# Fitting a nanobody to a helix and strand on a Bacillus DUF2642 protein

This site asks a binder to solve two chemical problems at once. An exposed beta strand offers backbone groups that need well-aligned hydrogen-bond partners, while the helix beside it carries aromatic and aliphatic side chains that need a close nonpolar fit. The target is a DUF2642 domain-containing protein from Bacillus, possibly just one domain of it, and the binder is a nanobody.

Target sequence: MSNEQVNLFSIIDAYVYQSFSSIIGEMVVVQTTQGSLRGVLKTVMPDHLVVEISNRPFYIRTTEVVWVSPE

Starting nanobody: DVQLVESGGGSVQAGGSLRLSCAASGKTSSIFAMGWFRQAPGKEREGVAAGITSSGTTYYADSVKGRFTVSLDNAENTVYLQMNSLKPEDTALYYCAATSAIPVPRYIFANFQYWGQGTQVTVSS

Backbone model:
Amino acid sequence: MSNEQVNLFSIIDAYVYQSFSSIIGEMVVVQTTQGSLRGVLKTVMPDHLVVEISNRPFYIRTTEVVWVSPE
Amino acid sequence: DVQLVESGGGSVQAGGSLRLSCAASGKTSSIFAMGWFRQAPGKEREGVAAGITSSGTTYYADSVKGRFTVSLDNAENTVYLQMNSLKPEDTALYYCAATSAIPVPRYIFANFQYWGQGTQVTVSS
């Protein structure tokens, strides 16, 4: 019914958001709807991730994220 | 690595119940989620149910919601699937699976990395 209903704070599952935060600093693969990226997870925000690849930041909207896997 | 061993499959008449169990061993501290998939003859493998190990949050395919319940016992590194009100369409090889990947919820079944051998569930009319 109204559980898991979208409001601004719960656009992404809060527990999944917290789980991404637990692996900040690790080398990860981020699968997006457009392809995958491999780099260090630097930042987790409700609306985006930042992955550093060869010292350059790549910004990935959370709505395009499929999964993040530590390596 | 992670090894998964299923048990509890079998044959049952429509309307019946079965309970599947799956024990994980090995590097289990890295597991983010455990769950169940199934593959019927001639069809693609599909996700059935999954649970997040740390929170106990559960997710279900629409076709089983209300009939199947996934549960986790973190102390035993075990996931269960209680299957009630079984239908012939539930006949499939059921796989236990686990992942260290962290999915966004609508893609909960997208990247499971560790797989059991499968246990057959047959539902006769």

Numbering runs sequentially along each chain, without an antibody scheme. All structures and binding effects here are computed, so however plausible, they are predictions and not measurements.

At the start, the binder's CDR3 pairs with the strand: Ile102 and Val104 form backbone hydrogen bonds with target Val68 and Val66, respectively. On the helix, Phe32 in CDR1 meets target Ser19, while Ile52 and Ser55 in CDR2 rest against target Tyr15. Each variant mutates the running best and is compared with it.

## Variant 1: positions 57 and 103

With arginine in place of Thr57 in CDR2 and isoleucine in place of Pro103 in CDR3, predicted binding is improved. Arg57 reaches target Tyr15, where threonine had no stable contact. Ile103 lies against target Trp67, which proline only grazed, and its branched side chain also suits an extended strand. Binder Phe32 and Pro105 lose contact with target Ser19 and Asp13, respectively. Either mutation could explain the gain, and both enter the running best.

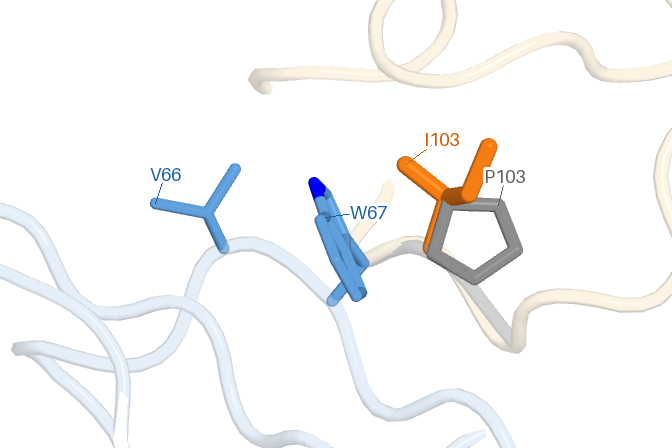
Isoleucine in place of Pro103 near target Val66 and Trp67, with the old side chain gray, the new one orange and target residues blue. Dashes in these pictures mark polar contacts in a single prediction; the text follows the consensus of the predictions, so the two can differ.

## Variant 2: positions 58 and 103

Alanine in place of Thr58 in CDR2, with glutamate in place of Ile103, is predicted to bind far worse. The model finds no reliable binding arrangement. Thr58 had no lasting target contact, so suspicion falls on trading the hydrocarbon against target Trp67 for a charge, though the mutations are not separated.

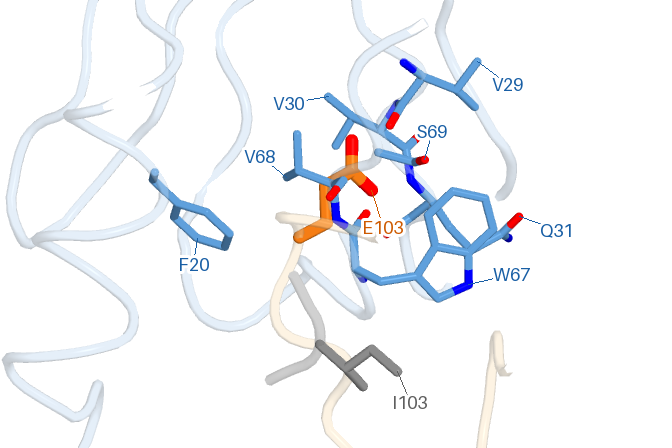
Glutamate in place of Ile103, overlaid on the earlier design's pose, with target residues including Trp67, Val68 and Ser69.

## Variant 3: positions 55 and 102

The variant with arginine in place of Ser55 and valine in place of Ile102 underperforms in silico. Arg55 keeps target Tyr15 and adds a hydrogen bond to target Gln18, but binder Arg57 and Tyr59 both lose Tyr15. Val102 retains the backbone pairing and touches target Ser19 and Phe20, yet, one carbon shorter, misses Ile23. Either loss might outweigh the new bond.

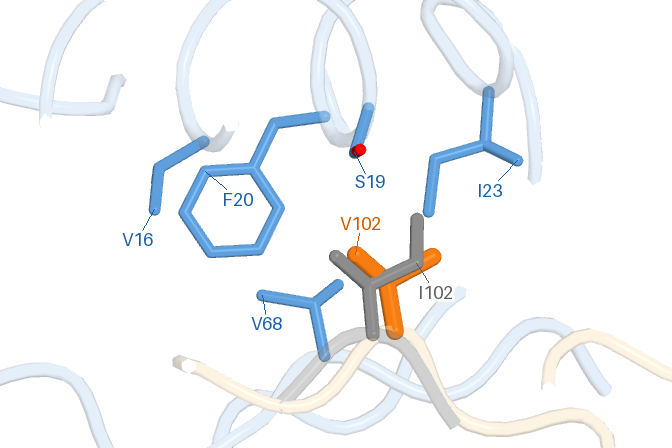
Valine in place of Ile102 beside target Ser19, Phe20, Ile23 and Val68.

## Variant 4: position 59

Lysine in place of Tyr59 in CDR2 is predicted to be harmful. The tyrosine hydrogen-bonded to target Tyr15, whereas the flexible lysine finds no steady partner. Binder Ile52 and Arg57 also come away from Tyr15, suggesting that the ring helps organize this part of the loop.

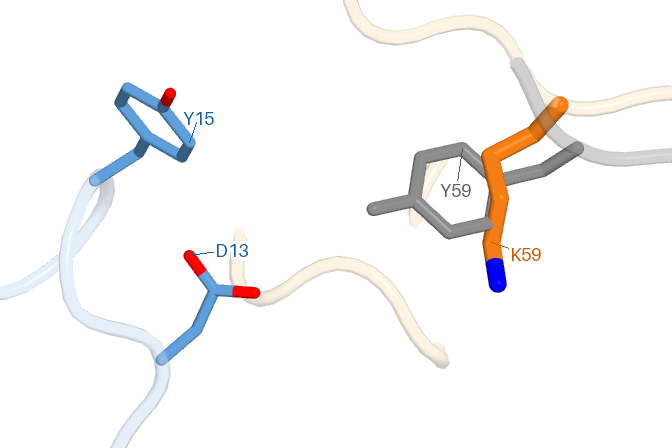
Lysine in place of Tyr59 near target Asp13 and Tyr15.

## Variant 5: positions 103 and 105

Valine in place of Ile103 and valine in place of Pro105 make the nanobody much less likely to bind, by the model. No dependable pose emerges. Ile103 covered target Trp67, and Pro105 sat against target Tyr15 and Val16. A shorter side chain at 103 or the loss of proline's backbone restraint could be responsible.

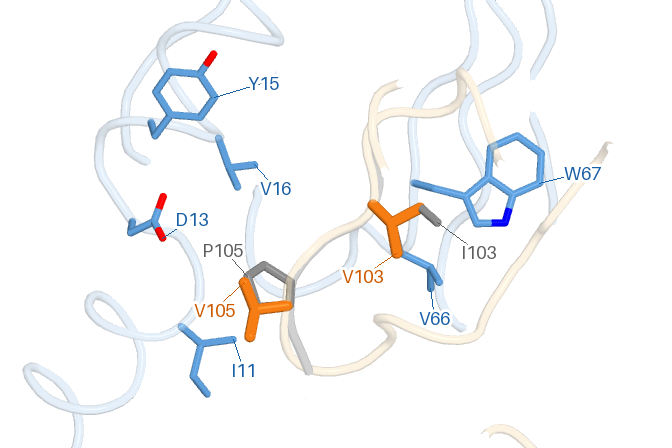
Valines in place of Ile103 and Pro105, with target Tyr15, Val16, Val66 and Trp67.

## Variant 6: positions 32 and 111

With isoleucine in place of Phe32 and aspartate in place of Asn111 in CDR3, predicted binding is reduced. Position 32 swaps a faint contact with target Ser19 for one with Tyr15. Asp111 gives up target Trp67, perhaps because a carboxylate prefers water to an aromatic surface. Binder Tyr107 gains contacts with target Thr33, Thr63 and Val65, but binder Ser55, Arg57 and Tyr59 all lose hold of Tyr15.

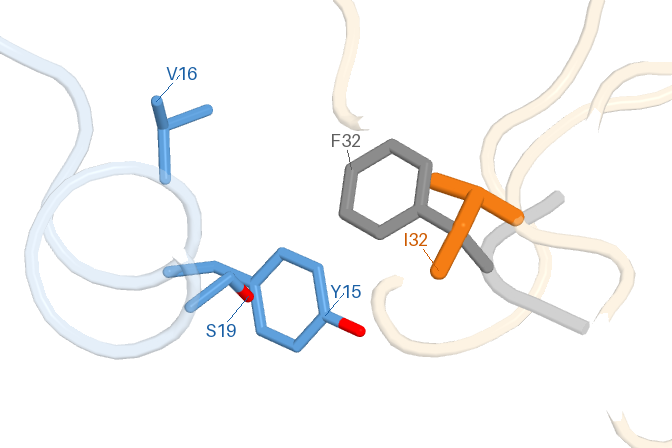
Isoleucine in place of Phe32 near target Tyr15, Val16 and Ser19.

## Variant 7: position 104

Tryptophan in place of Val104 is predicted to bind far worse. Valine nestled against target Val65 and Val66 while pairing with the Val66 backbone; with tryptophan, the model cannot place the binder confidently. The indole is probably too large for a spot where the backbones must approach closely.

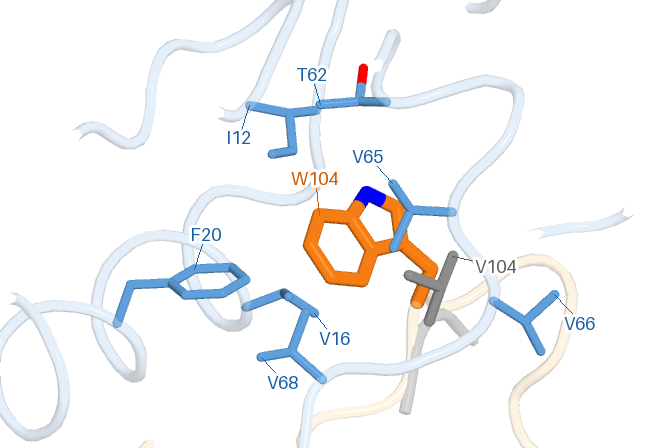
Tryptophan in place of Val104, with target Val16, Phe20, Val65 and Val66.

## Variant 8: position 110

Serine in place of Ala110 in CDR3 outperforms the running best in silico. Both residues merely brush target Val66 and Trp67, so direct contact does not explain the gain. Binder Gln113 acquires a hydrogen bond to target Ser69, which may reflect a small adjustment of the loop. Ser110 is carried forward.

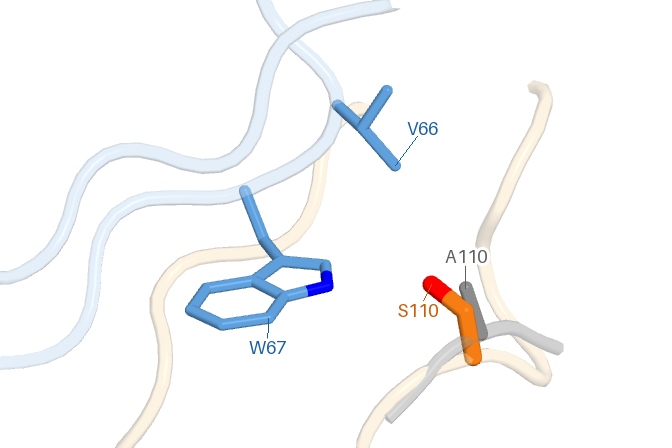
Serine in place of Ala110 near target Val66 and Trp67.

## Variant 9: positions 32 and 54

With tyrosine in place of Phe32 and glycine in place of Ser54 in CDR2, predicted binding is greatly improved. Phenylalanine only skimmed target Ser19, but Tyr32 settles against target Tyr15. Gly54 lightly touches that ring, where serine had no stable contact, and binder Pro105 regains target Asp13. Aromatic packing and a more accommodating turn are both plausible causes, and both mutations join the running best.

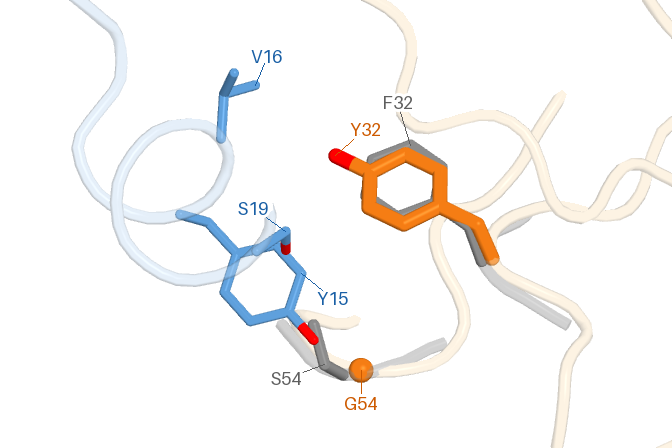
Tyrosine in place of Phe32 and glycine in place of Ser54, with target Tyr15, Val16 and Ser19.

## Variant 10: positions 32 and 103

Phenylalanine in place of Tyr32, together with glycine in place of Ile103, is predicted to be very harmful. Phe32 still meets target Tyr15, but Gly103 hardly reaches target Trp67. Binder Ala101 picks up Trp67, while Gln113 loses its bond to target Ser69. The missing side chain at 103 seems the likelier cause, although the lost hydroxyl may contribute.

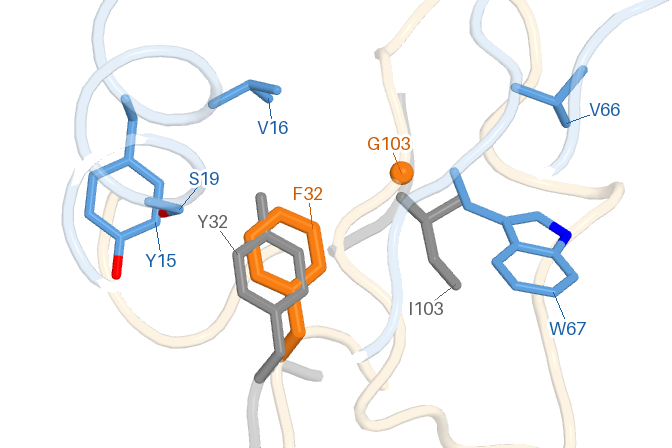
Phenylalanine in place of Tyr32 and glycine in place of Ile103, with target Tyr15, Ser19, Val66 and Trp67.

## Variant 11: positions 54 and 110

Tryptophan in place of Gly54 and methionine in place of Ser110 give a variant that underperforms badly in silico. Trp54 spreads over target Tyr15 and Gln18 and hydrogen-bonds to Ser19, while Met110 reaches target Val66. Binder Arg57 returns to Tyr15, but Tyr32 and Ile52 leave it, and Pro105 loses target Asp13. The added bulk appears to displace existing packing.

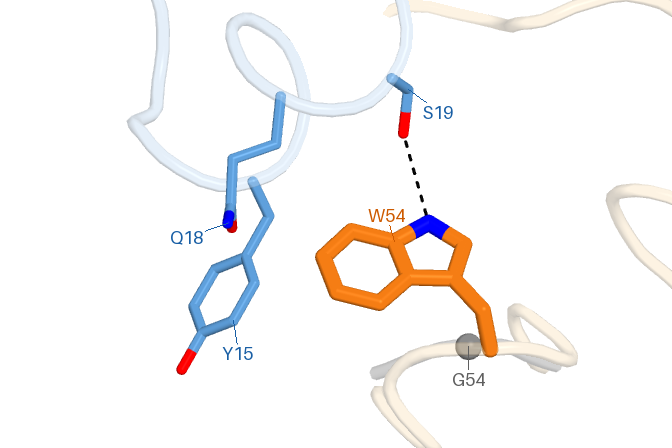
Tryptophan in place of Gly54 beside target Tyr15, Gln18 and Ser19.

## Variant 12: position 107

Phenylalanine in place of Tyr107 in CDR3 is predicted to bind worse. Either ring lies against target Val66, so the contacts leave this unexplained. The hydroxyl is the only chemical difference and may help with solvation or loop shape.

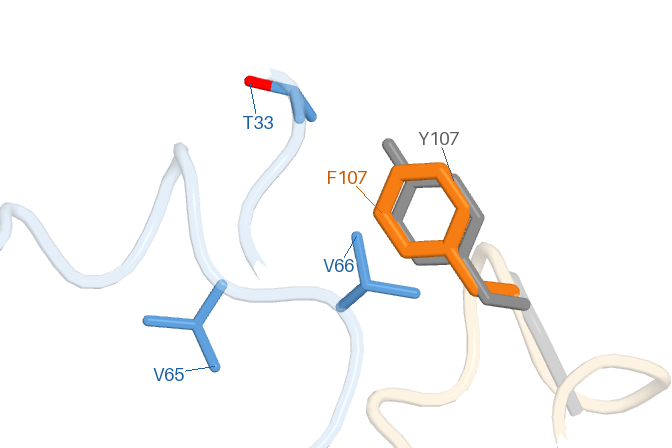
Phenylalanine in place of Tyr107 near target Thr33, Val65 and Val66.

## Variant 13: positions 52 and 54

With leucine in place of Ile52 and alanine in place of Gly54, the nanobody is less likely to bind, by the model. Neither new residue keeps its predecessor's contact with target Tyr15, and binder Pro105 loses target Asp13. Even a shifted branch or an added methyl may upset the fit around Tyr15.

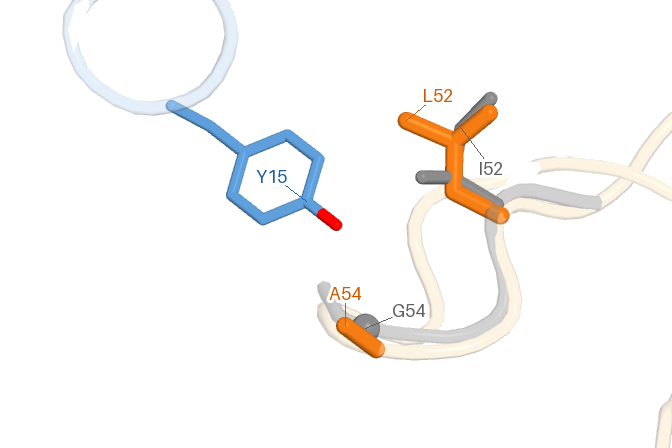
Leucine in place of Ile52 and alanine in place of Gly54 near target Tyr15.

## Variant 14: position 100

Alanine in place of Ser100 in CDR3 leaves predicted binding essentially unchanged. Serine grazed target Ser69 and Pro70, and alanine grazes only Pro70. The hydroxyl seems to matter little at this edge, and the running best keeps serine.

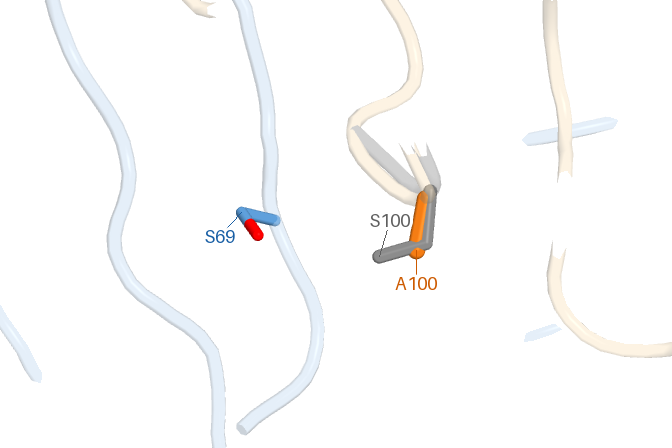
Alanine in place of Ser100 near target Ser69.

## Variant 15: positions 101 and 107

Predicted binding is sharply reduced by arginine in place of Ala101 with histidine in place of Tyr107, both in CDR3. Arg101 keeps target Ser69 and adds Trp67, and His107 stays on target Val66. However, binder Ile102 loses target Ile23, and Gln113 loses its bond to Ser69. Arginine may crowd the strand pairing, though replacing Tyr107 was already costly in variant 12.

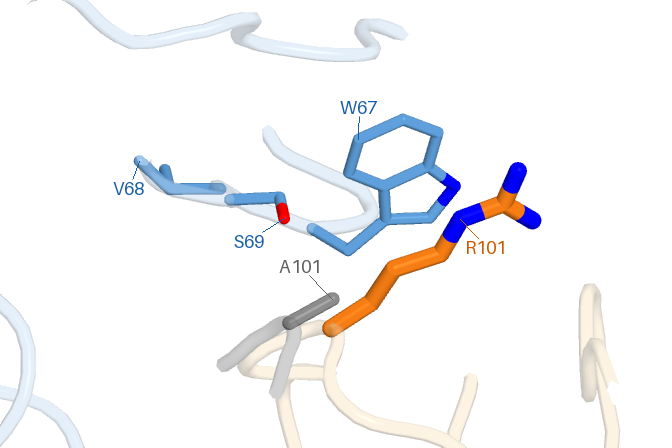
Arginine in place of Ala101 beside target Trp67, Val68 and Ser69.

## Variant 16: positions 32 and 103

Tryptophan in place of Tyr32, combined with proline in place of Ile103, is predicted to bind much worse. Trp32 spans target Tyr15 and Ser19, and binder Arg57 regains Tyr15, but proline again makes only glancing contact with target Trp67. Binder Pro105 and Gln113 lose target Asp13 and Ser69, respectively. The result fits a preference for isoleucine at 103 without clearing Trp32.

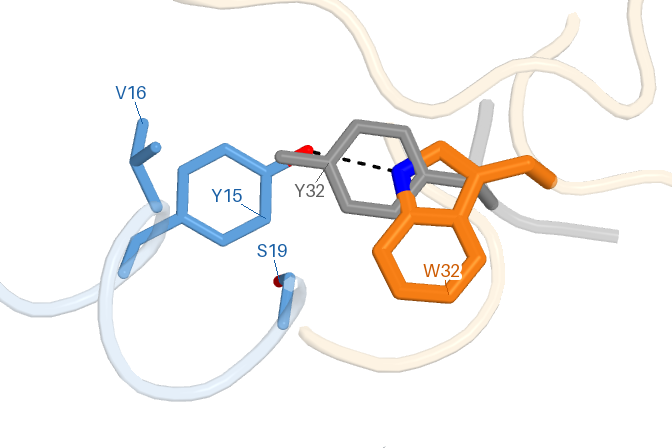
Tryptophan in place of Tyr32 near target Tyr15, Val16 and Ser19.

## Variant 17: position 103

Tryptophan in place of Ile103 is predicted to be severely harmful. Isoleucine's contact with target Trp67 gives way to a complex with no trustworthy pose. Since nothing else changes, hydrophobicity alone is evidently insufficient here, and size and shape probably matter too.

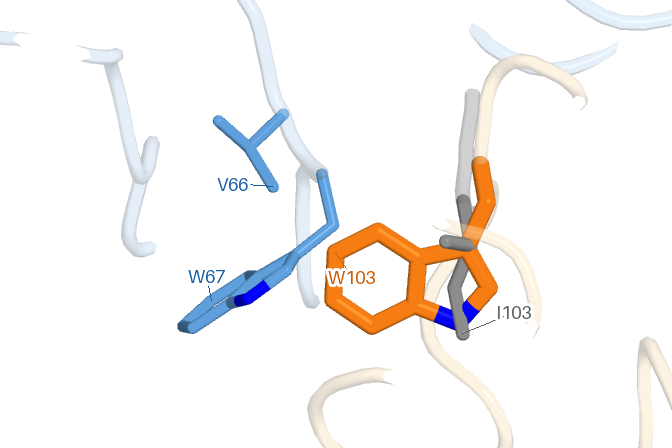
Tryptophan in place of Ile103, overlaid on the earlier design's pose, with target Val66 and Trp67.

## Variant 18: positions 103 and 105

The variant with threonine in place of Ile103 and lysine in place of Pro105 falls far short of the running best in silico. Thr103 still touches target Trp67, now joined by binder Ala101, but offers less nonpolar surface. Lys105 loses proline's contacts with target Asp13 and Val16 and forms no stable salt bridge, despite the nearby acid. Either mutation could account for the drop.

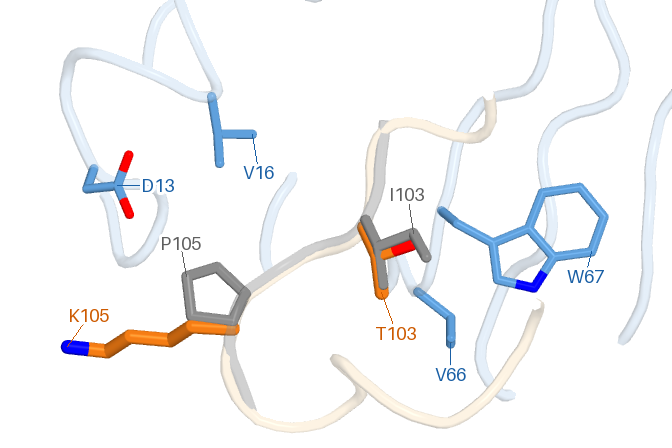
Threonine in place of Ile103 and lysine in place of Pro105, with target Asp13, Val16, Val66 and Trp67.

## Variant 19: positions 101 and 110

With valine in place of Ala101 and glutamate in place of Ser110, the model finds binding far less likely. Val101 adds target Trp67 to its Ser69 contact, and Glu110 moves against the nonpolar target Val66. As in variant 15, binder Ile102 loses target Ile23 and Gln113 loses Ser69. That repetition suggests crowding at 101, though the new charge may also hurt.

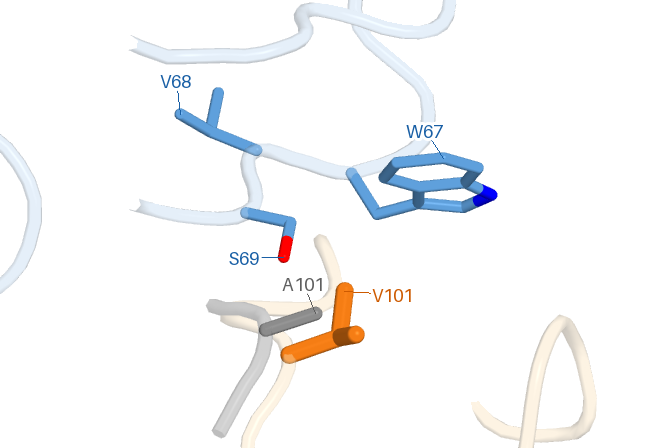
Valine in place of Ala101 beside target Trp67, Val68 and Ser69.

## What this target wants from a binder

The best design overall is variant 9, which carries Tyr32, Gly54, Arg57, Ile103 and Ser110. It is predicted to bind far better than the start, with a confidently modelled interface.

Final nanobody: DVQLVESGGGSVQAGGSLRLSCAASGKTSSIYAMGWFRQAPGKEREGVAAGITGSGRTYYADSVKGRFTVSLDNAENTVYLQMNSLKPEDTALYYCAATSAIIVPRYIFSNFQYWGQGTQVTVSS

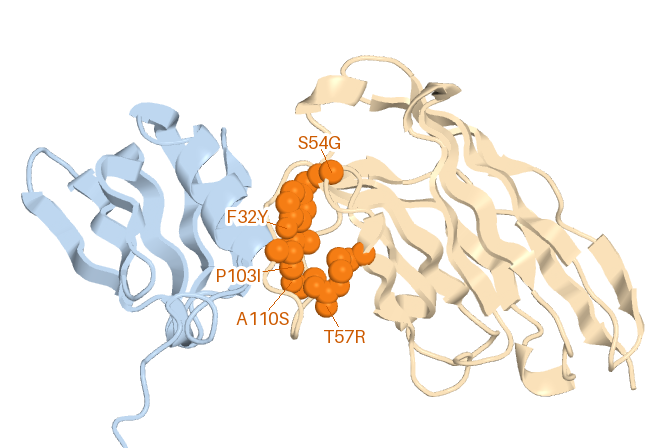
The final complex, with the target pale blue, the binder pale orange and side chains that differ from the start as orange spheres.

The predictions favor a CDR3 that pairs with the target strand through medium-sized, branched hydrophobic residues. Binder Ile102 bonds to the Val68 backbone and reaches target Val16, Ser19, Phe20 and Ile23. Ile103 covers target Trp67, and Val104 fits against target Val65 and Val66. Around this core, the model prefers binder Pro105 by target Asp13 and Val16, Tyr107 on Val66, neutral Asn111 on Trp67, and Gln113 bonded to Ser69.

On the helix, the favored arrangement surrounds target Tyr15 with binder Tyr32, Ile52 and Ser55, keeping glycine at 54 and tyrosine at 59. Binder Arg57 ends up in a salt bridge with target Asp13.

The predictions argue against tryptophan at 103 or 104 and against replacing Tyr59 with lysine or Tyr107 with phenylalanine. With less certainty, because the mutations came in pairs, they also disfavor bulk at 54, 101 and 110, a smaller or charged residue at 103, and loss of Pro105. Above all, they favor preserving the existing fit, since new contacts repeatedly fail to compensate when established ones are lost.